# A nanobody against a GAD-like domain-containing protein

Our target is a GAD-like domain-containing protein: MARLTFEERNKNNYTKYSDVPIKTINKYKGVLPDELLTIWQNMGYGIYEDGFIQFINPDEYEFVFDYIDKLLEPSIVFGVTALGDLLIWEGNNNWTISPDEGNRVLLINIRKCTSEILGDMDFLLNFTLGDETAIIDKEYFDSRPYLNIKGKLCALQYGQCYGYVPALALGGKASNKNLQVVDVKTYIDIIGQAVGKIIDLSEYKIMDNEECIRLPSR

Here is the starting nanobody, numbered sequentially like the target: QVQLQESGGGLVQAGGSLRLSCAASRSIDSMISVNWYRQPPGMQRELVATIKFSGRTYYADSVKGRFTISRDRARNTVYLQMNSLKPEDTGVYYCNAIFPPGPRGRRFSYWGQGTQVTVSS

A model of the two together, with the target as the first chain:
């Protein structure tokens, strides 16, 4: 495949926030995939994909699990999008027996309270994020509003997202005029408190030798 | 629907070599991964080797240095080259392919029918 790697795409498209401490890298060895740990080692926490993706410290996002039911364990928040959506690694070592169980990236669409499976970490980093249409595709990031306002609002700093004010869960309208720069953790926490549970993943099933059934939107 | 067809199994003496093939009925360019599993007689199925979208590979400890997974995108085929075969490598070898979700919740995982590998002492 002639596609650029994640590191090749991002060497001119990222803003480093900080190194990842070796203590944190060691904490997540054997838990997070080597593909992500290599990015932590070589590039750090920061803003990637020309502003669309942030890789963040998972320890700061533990509160998210108050609002999401029925994740497989271990689950680790490792990233956020420019619209405040969550990237979660759902790890499970059963893949050595059954490849359909665990070891996958979930996207939690905070705006619409839905979820999508984005594949594994290798596929996310080296295919999905390199696909120009993934940002708007409803089965991936469903993030057309980001493209509509990119360059019209202030660029995001680490820990910020473009959030609807008021949030959609609080009766806000999905209009570009209502998007503004907000603190991403505060934005997620407000939505979680307002709805109680952003999503319950108990209805998600993968069927052997049949189509993967996605969780319905709210 | 994706169909996977394994071939290349057979009877071989210890120390010999075999090359397994897994031919896919559609493009492998967008597959998340292609995996080889094996099921030894009377035992649980186990992962042997993986090739991921990026070309990164993984091998079970029991086969490292002896087996090589590779792919040929032009032929939509994944190979498992098995060298220095041992009687412990005897079993049914299955090809497995994992696809990304499609617009209608497309299938996540597909299996071939399996091919027998028998390594005699």
């Amino acid at each position: 495949m002639a596609r650029l790697t994640f590191e090749e795409r991002n060497k001119n498209n990222y803003t480093k926030y900080s190194d990842v401490p070796i203590k944190t890298i060691n904490k997540y060895k054997g838990v997070l995939p080597d593909e992500l740990l290599t990015i932590w080692q070589n590039m750090g926490y920061g803003i990637y994909e020309d502003g669309f993706i942030q890789f963040i410290n998972p320890d700061e996002y533990e509160f998210v699990f108050d609002y999401i039911d029925k994740l497989l364990e271990p689950s680790i928040v490792f990233g956020v999008t420019a619209l405040g959506d969550l990237l979660i690694w759902e790890g499970n070592n059963n893949w050595t027996i059954s490849p359909d169980e665990g070891n996958r990236v979930l996207l939690i669409n905070i705006r619409k309270c839905t979820s999508e499976i984005l594949g594994d970490m290798d596929f996310l980093l080296n295919f999905t994020l390199g696909d120009e249409t993934a940002i708007i595709d409803k089965e991936y990031f469903d993030s057309r509003p980001y493209l509509n306002i990119k360059g019209k609002l202030c660029a995001l700093q680490y820990g910020q997202c473009y959030g609807y004010v008021p949030a959609l869960a609080l009766g806000g309208k999905a209009s570009n005029k209502n998007l503004q720069v907000v603190d991403v953790k505060t934005y997620i926490d407000i939505i979680g408190q307002a709805v109680g549970k952003i999503i319950d993943l108990s209805e998600y099933k993968i069927m052997d030798n049949e189509e993967c059934i996605r969780l319905p939107s709210r | 629907q994706v169909q996977l067809q394994e071939s290349g199994g057979g009877l071989v003496q210890a120390g010999g070599s075999l090359r397994l093939s897994c031919a896919a009925s559609r493009s492998i360019d967008s597959m998340i991964s292609v995996n080889w599993y094996r099921q030894p007689p009377g035992m649980q199925r186990e992962l042997v080797a993986t090739i991921k979208f990026s070309g990164r590979t993984y091998y079970a400890d029991s086969v490292k240095g002896r087996f090589t997974i590779s792919r040929d995108r032009a032929r939509n085929t994944v190979y498992l080259q098995m060298n220095s075969l041992k009687p412990e490598d005897t079993g049914v070898y299955y090809c497995n392919a994992i696809f990304p979700p499609g617009p209608r919740g497309r299938r996540f995982s597909y299996w071939g029918q399996g091919t027998q590998v028998t390594v005699s002492s």

Every structure and binding effect I describe is predicted by computer, not measured at the bench.

## CDR1 and CDR2

We begin with Ile32Lys in the binder's CDR1, where isoleucine rests against target Phe123. Relative to the parent, meaning our best design so far, this variant sharply reduces predicted binding. It cannot be placed reliably on the target, perhaps because lysine substitutes poorly for a hydrophobic contact. We keep the parent.

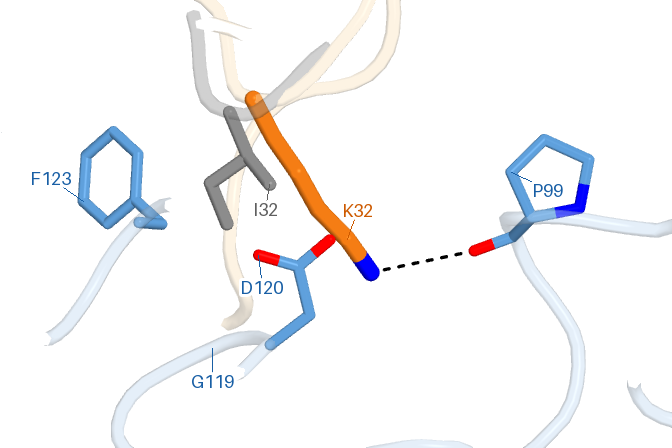
Ile32Lys, with the old side chain gray, the new one orange, and target Pro99, Gly119, Asp120 and Phe123 blue. The close-ups each come from a single predicted structure, whose polar contacts are dashed; the text goes by what most predictions agree on, which may be fewer bonds.

Next comes Ser54Phe/Gly102Ser. In CDR2, Ser54 hydrogen-bonds to target Asp122 through both backbone and side chain and touches Asn126, while Gly102 in CDR3 grazes target Glu139. The prediction is that the pair greatly weakens binding. No dependable complex emerges. I suspect the lost hydroxyl and added bulk at 54, though the mutations are not separated.

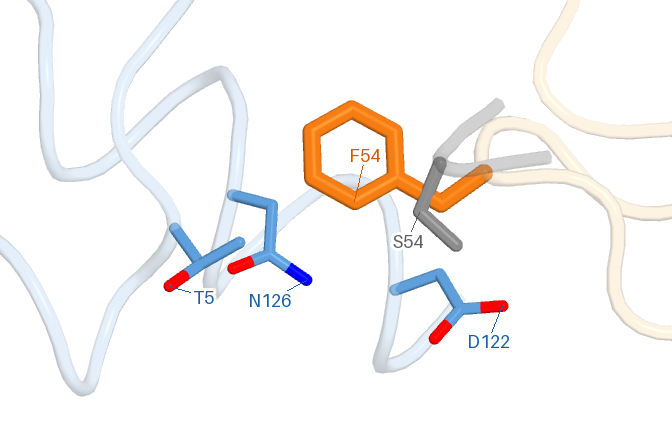
Ser54Phe beside target Thr5, Asp122 and Asn126.

## From target Trp95 and Pro99 to Asp122

Now take Tyr58Asn/Arg107Tyr. Tyr58 in CDR2 only brushes target Trp95, as Arg107 in CDR3 does target Asn209. With these mutations in place, the binder is predicted to outbind the parent, so both go forward. Asn58 and binder Thr50 settle against target Trp95, and Tyr107 meets target Pro99, Asp100 and Ile117. An aromatic ring plausibly suits that proline and isoleucine, which may help offset the hydrogen bonds lost by framework residues Tyr37 and Leu47.

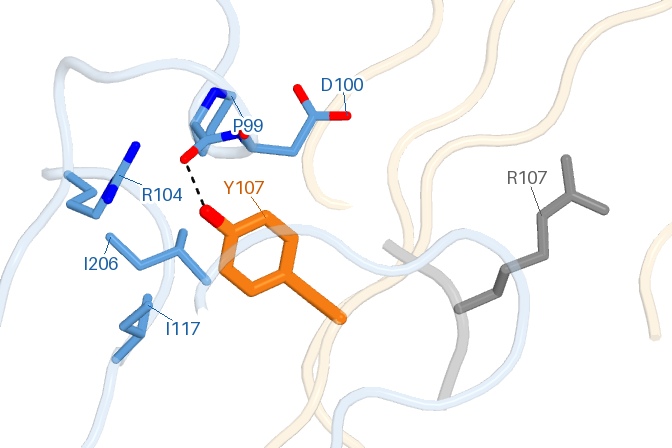
Arg107Tyr near target Pro99, Asp100 and Ile117, with the old binder laid onto the new pose.

Asn58Glu/Tyr107Arg revisits those residues, now lying against target Trp95 and the Pro99 patch respectively. Mutated this way, the binder is expected to bind less strongly. It shifts, Arg107 scarcely reaches target Glu211, and Glu58 sits near target Glu35. Losing the ring and bringing like charges together could both contribute.

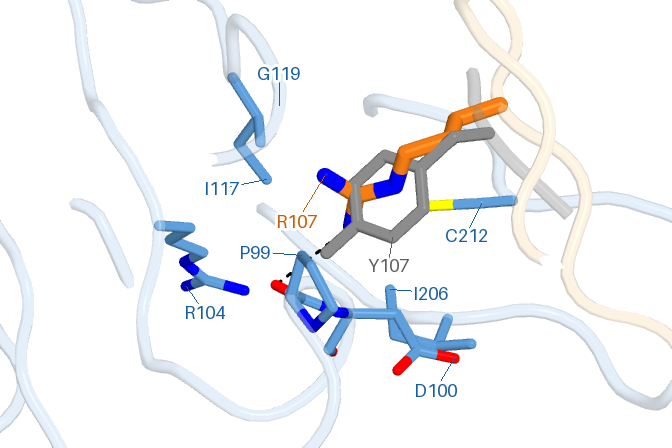
Tyr107Arg with target Pro99, Asp100, Ile117 and Ile206.

Ser54Lys/Arg56Lys changes the serine bonded to target Asp122 and the CDR2 arginine that forms a salt bridge with target Glu35. What this does to predicted binding is cut it severely, leaving no trustworthy pose. Lysine preserves the charge at 56, so my suspicion falls mainly on 54.

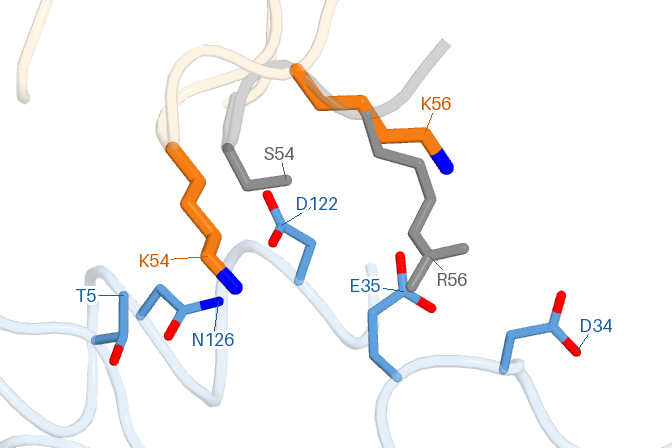
Ser54Lys/Arg56Lys facing target Glu35, Asp122 and Asn126.

In Asn58Lys/Pro100Val, we replace the asparagine against target Trp95 and a CDR3 proline against target Phe123. The computed answer is that binding weakens. Both new residues keep those partners, so the contacts do not explain the loss.

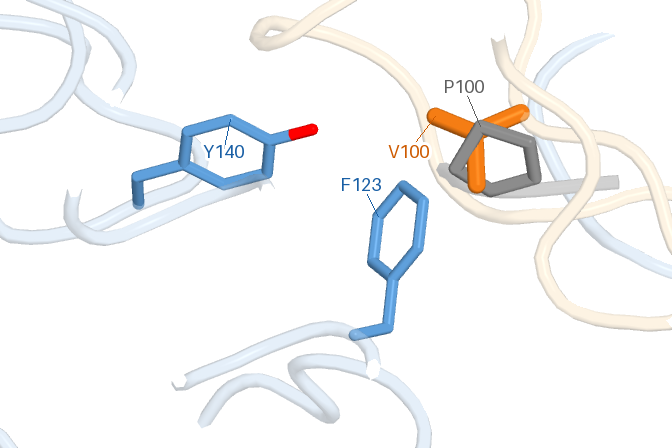
Pro100Val beside target Phe123 and Tyr140.

The next step is Ser54Tyr/Arg106His. Ser54, remember, holds target Asp122, and Arg106 in CDR3 leans on target Cys212. With this pair, the modelled binder falls far short of the parent. Its position becomes uncertain. Tyrosine has a hydroxyl too, but probably carries it too far out to stand in for serine.

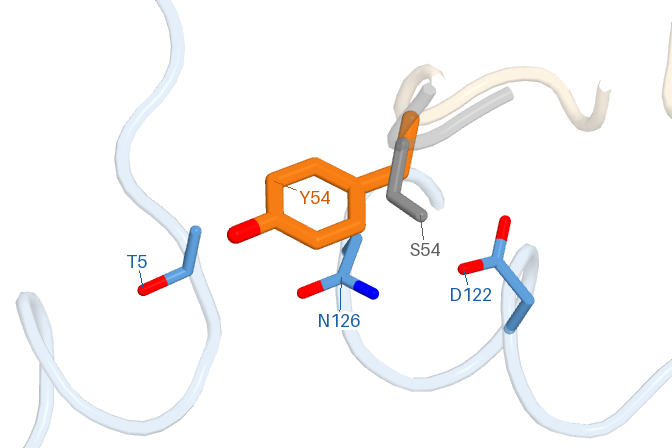
Ser54Tyr near target Asp122 and Asn126, with the variant laid onto the parent's pose.

Ser54Lys/Tyr107His alters that same serine along with the ring lying on target Pro99, Asp100 and Ile117. If we make these mutations, the binder is predicted to hold on much less strongly. There is no reliable complex to inspect, but replacing Ser54 is a recurring suspect, albeit always alongside another mutation.

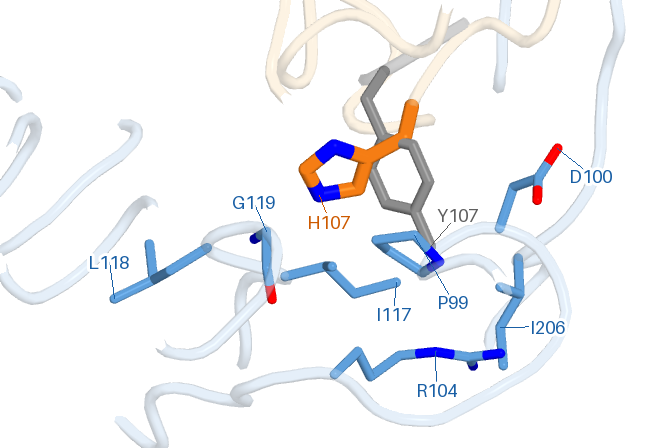
Tyr107His near target Pro99, Asp100 and Ile117, with the variant laid onto the parent's pose.

## The target's Phe123 region and C-terminal stretch

Back in CDR1, Ile32Glu puts an acid where isoleucine touches target Phe123. Its effect on predicted binding is to improve it, and this becomes the parent. In a shifted pose, Glu32 keeps Phe123, adds target Gly119 and Asp120, and hydrogen-bonds to the Asp120 backbone. Binder Pro101 also gains target Leu118 and Gly119. These contacts apparently outweigh the repulsion from Asp120. Notice that charge alone would have pointed us to lysine.

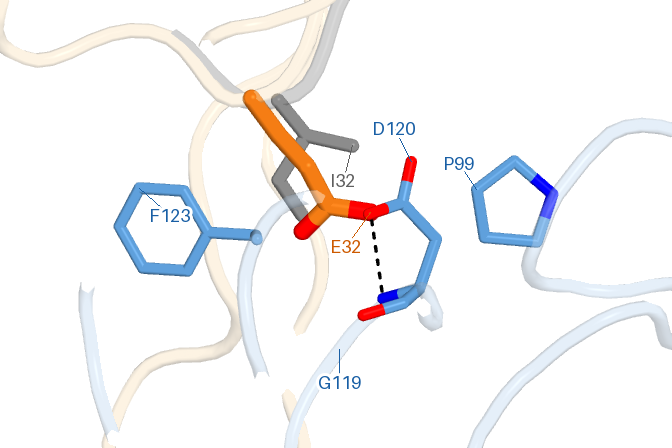
Ile32Glu among target Pro99, Gly119, Asp120 and Phe123.

Consider Phe53Lys/Arg56Glu in CDR2. Phe53 nestles among target Arg3, Phe123, Asn126 and Phe127, with its backbone bonded to Asp122, and Arg56 lies against target Glu35. The prediction is much weaker binding, with no convincing placement. Putting a charge in an aromatic pocket and an acid beside Glu35 could each be costly.

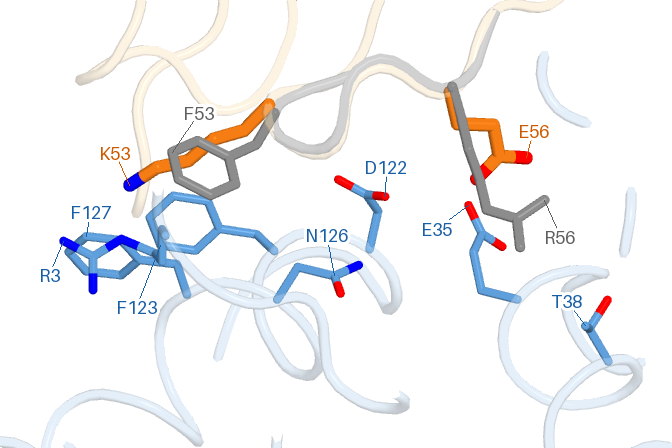
Phe53Lys/Arg56Glu near target Glu35, Phe123 and Phe127, with the variant laid onto the parent's pose.

Phe108Ile/Ser109Asn takes us to CDR3, where Phe108 skims target Asp208 and Glu210 and Ser109 has no consistent partner. With these in place, the binder is predicted to roughly match the parent, which we retain. Neither new residue holds a steady contact, which may be why. The pose shifts and binder Arg104 gains a salt bridge to target Glu116, without evident benefit.

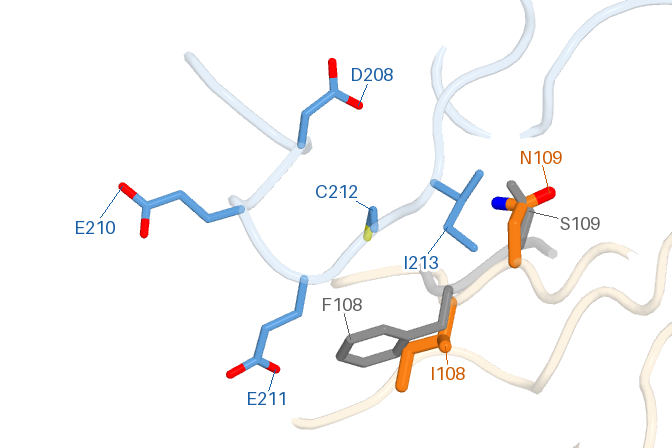
Phe108Ile/Ser109Asn alongside target Asp208, Glu210 and Cys212.

Glu32Arg/Phe53Leu changes both the glutamate bonded to the target's Asp120 backbone and the ring against target Phe123 and Phe127. So mutated, the binder is expected to bind far less strongly. No clear pose is found. Arginine may share lysine's difficulty at 32, and leucine may fill the pocket less well.

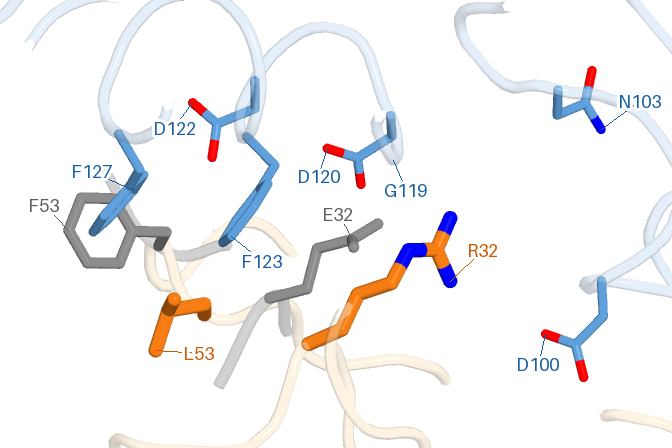
Glu32Arg/Phe53Leu with target Asp120, Asp122, Phe123 and Phe127.

With Arg56Thr/Tyr107Lys, we replace the arginine against target Glu35 and the tyrosine against target Pro99 and Ile117. Relative to the parent, this reduces computed binding. Thr56 only grazes target Asp122, Lys107 only grazes target Glu211, and the shifted binder loses its Lys52 salt bridge to target Asp120. The old side chains may therefore help seat the wider interface.

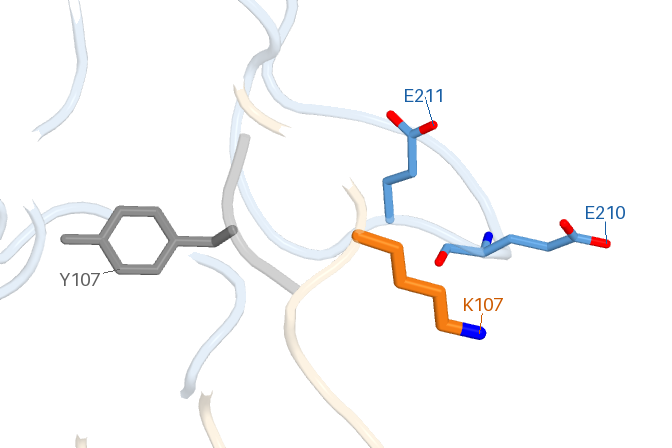
Tyr107Lys near target Glu210 and Glu211, with the old binder laid onto the new pose.

Phe108Tyr adds a hydroxyl to the ring that skims target Asp208 and Glu210. The expectation from modelling is essentially unchanged binding, so the parent stays. Tyr108 does rest against target Cys212, but that contact seems to add little.

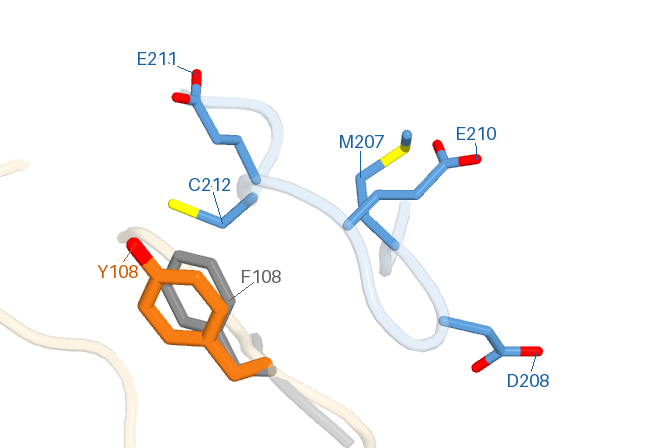
Phe108Tyr beside target Asp208, Glu210 and Cys212.

Phe53Trp/Ser109Asp enlarges the ring against target Phe123 and Phe127 and puts a charge on a position without a steady partner. With both present, the binder is predicted to underperform the parent. Trp53 keeps the same partners and Asp109 finds none, so the contacts offer no explanation. Crowding at 53, or an acid near an acidic surface, are possibilities.

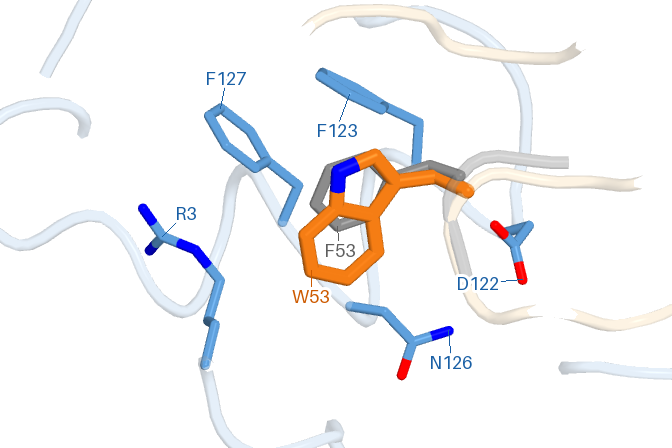
Phe53Trp among target Arg3, Asp122, Phe123, Asn126 and Phe127.

## CDR3 near target Glu116 and Tyr140

Now Arg104Gly/Phe108Glu. Both CDR3 residues make only glancing contacts, Arg104 with target Glu116 and Glu139, and Phe108 with target Asp208 and Glu210. If we make this change, the binder is predicted to bind more strongly, and we carry both mutations forward.

The pose shifts, and the Gly104 backbone hydrogen-bonds to target Glu116. Binder Pro101 gives up target Leu118 and Gly119 for a backbone bond to target Tyr140, which binder Pro103 now touches too. Glu108 merely brushes target Met207. Glycine's flexibility may let the loop settle closer, but this step cannot assign the credit.

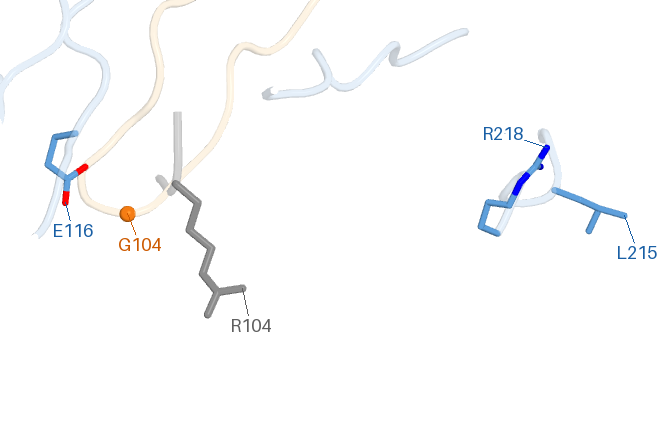
Arg104Gly with target Glu116, Leu215 and Arg218.

Glu32Ile/Pro103Ala replaces the glutamate against target Gly119, Asp120 and Phe123, and the proline against target Glu139 and Tyr140. What the pair does to modelled binding is reduce it greatly. Ile32 retains only Phe123, Ala103 hardly reaches Glu139, and binder Pro101 loses its bond to Tyr140 as the pose moves. Loosening both loops probably outweighs the gains elsewhere, such as a salt bridge from binder Lys52 to target Glu35.

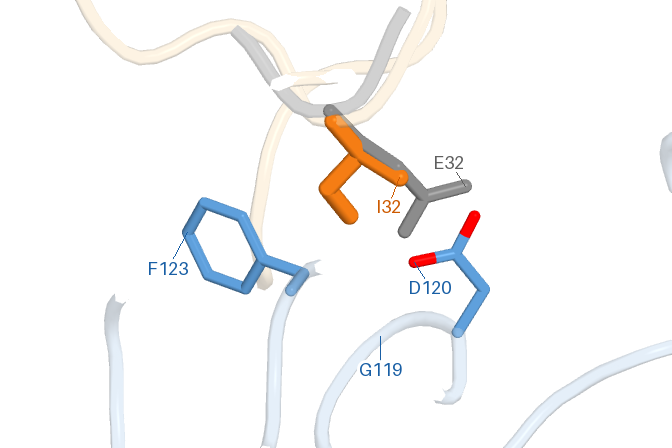
Glu32Ile beside target Gly119, Asp120 and Phe123.

In Pro101Ser/Gly102Phe, the outgoing proline touches target Ile117 and bonds to Tyr140, while the glycine lightly contacts target Glu116 and Tyr140. The prediction is that binding weakens a great deal. Phe102 does lie against target Glu116, Leu118 and Tyr140, but the binder shifts, Ser101 has no lasting contact, and Pro103 leaves its partners. I infer that the loop's shape matters more than the added ring.

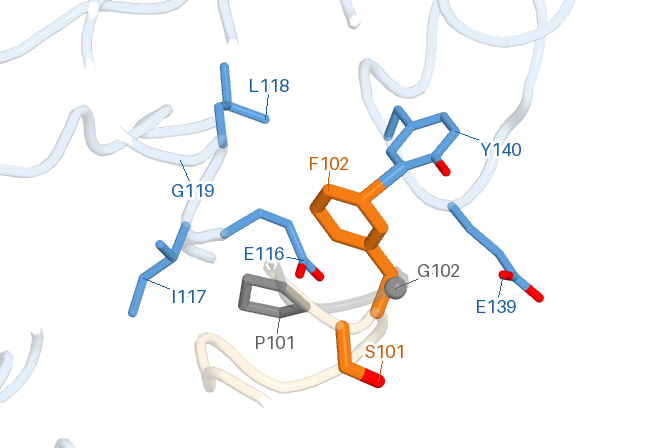
Pro101Ser/Gly102Phe near target Glu116, Ile117, Leu118 and Tyr140.

## The whole interface

The best design carries Ile32Glu/Tyr58Asn/Arg104Gly/Arg107Tyr/Phe108Glu. It has a confidently modelled interface and is predicted to bind far better than the starting nanobody.

Its sequence is: QVQLQESGGGLVQAGGSLRLSCAASRSIDSMESVNWYRQPPGMQRELVATIKFSGRTNYADSVKGRFTISRDRARNTVYLQMNSLKPEDTGVYYCNAIFPPGPGGRYESYWGQGTQVTVSS

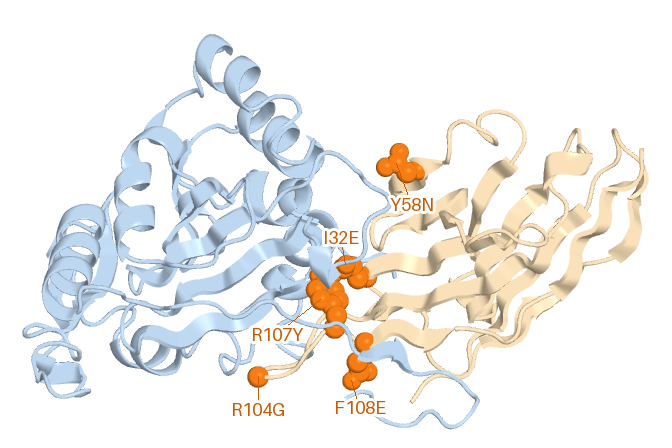
The final complex, with the target pale blue, the binder pale orange, and side chains that differ from the start as orange spheres.

So what does this target want? Around its Asp120 to Phe127 stretch, the predictions favor a binder with glutamate at 32 to reach the backbone, phenylalanine at 53 for the aromatic pocket, and a small, hydrogen-bonding serine at 54. Binder Lys52 and Arg56 supply positive charges for target Asp120 and Glu35, while binder Leu47, Thr50 and Asn58 gather around target Trp95.

In CDR3, they favor prolines and glycines from 100 to 104, running past target Phe123, Tyr140 and Glu116, and tyrosine at 107 against target Pro99, Ile117 and Ile206. In the final complex, binder Tyr107 and Ser109 also pair backbone to backbone with target Met207. Position 108 appears tolerant.

The predictions argue against lysine or arginine at 32 or 107, large residues at 54, and replacing Phe53 or the loop prolines, though most of that evidence comes from paired mutations. Acidic as this surface is, they favor close fit and backbone hydrogen bonds over simply adding positive charge.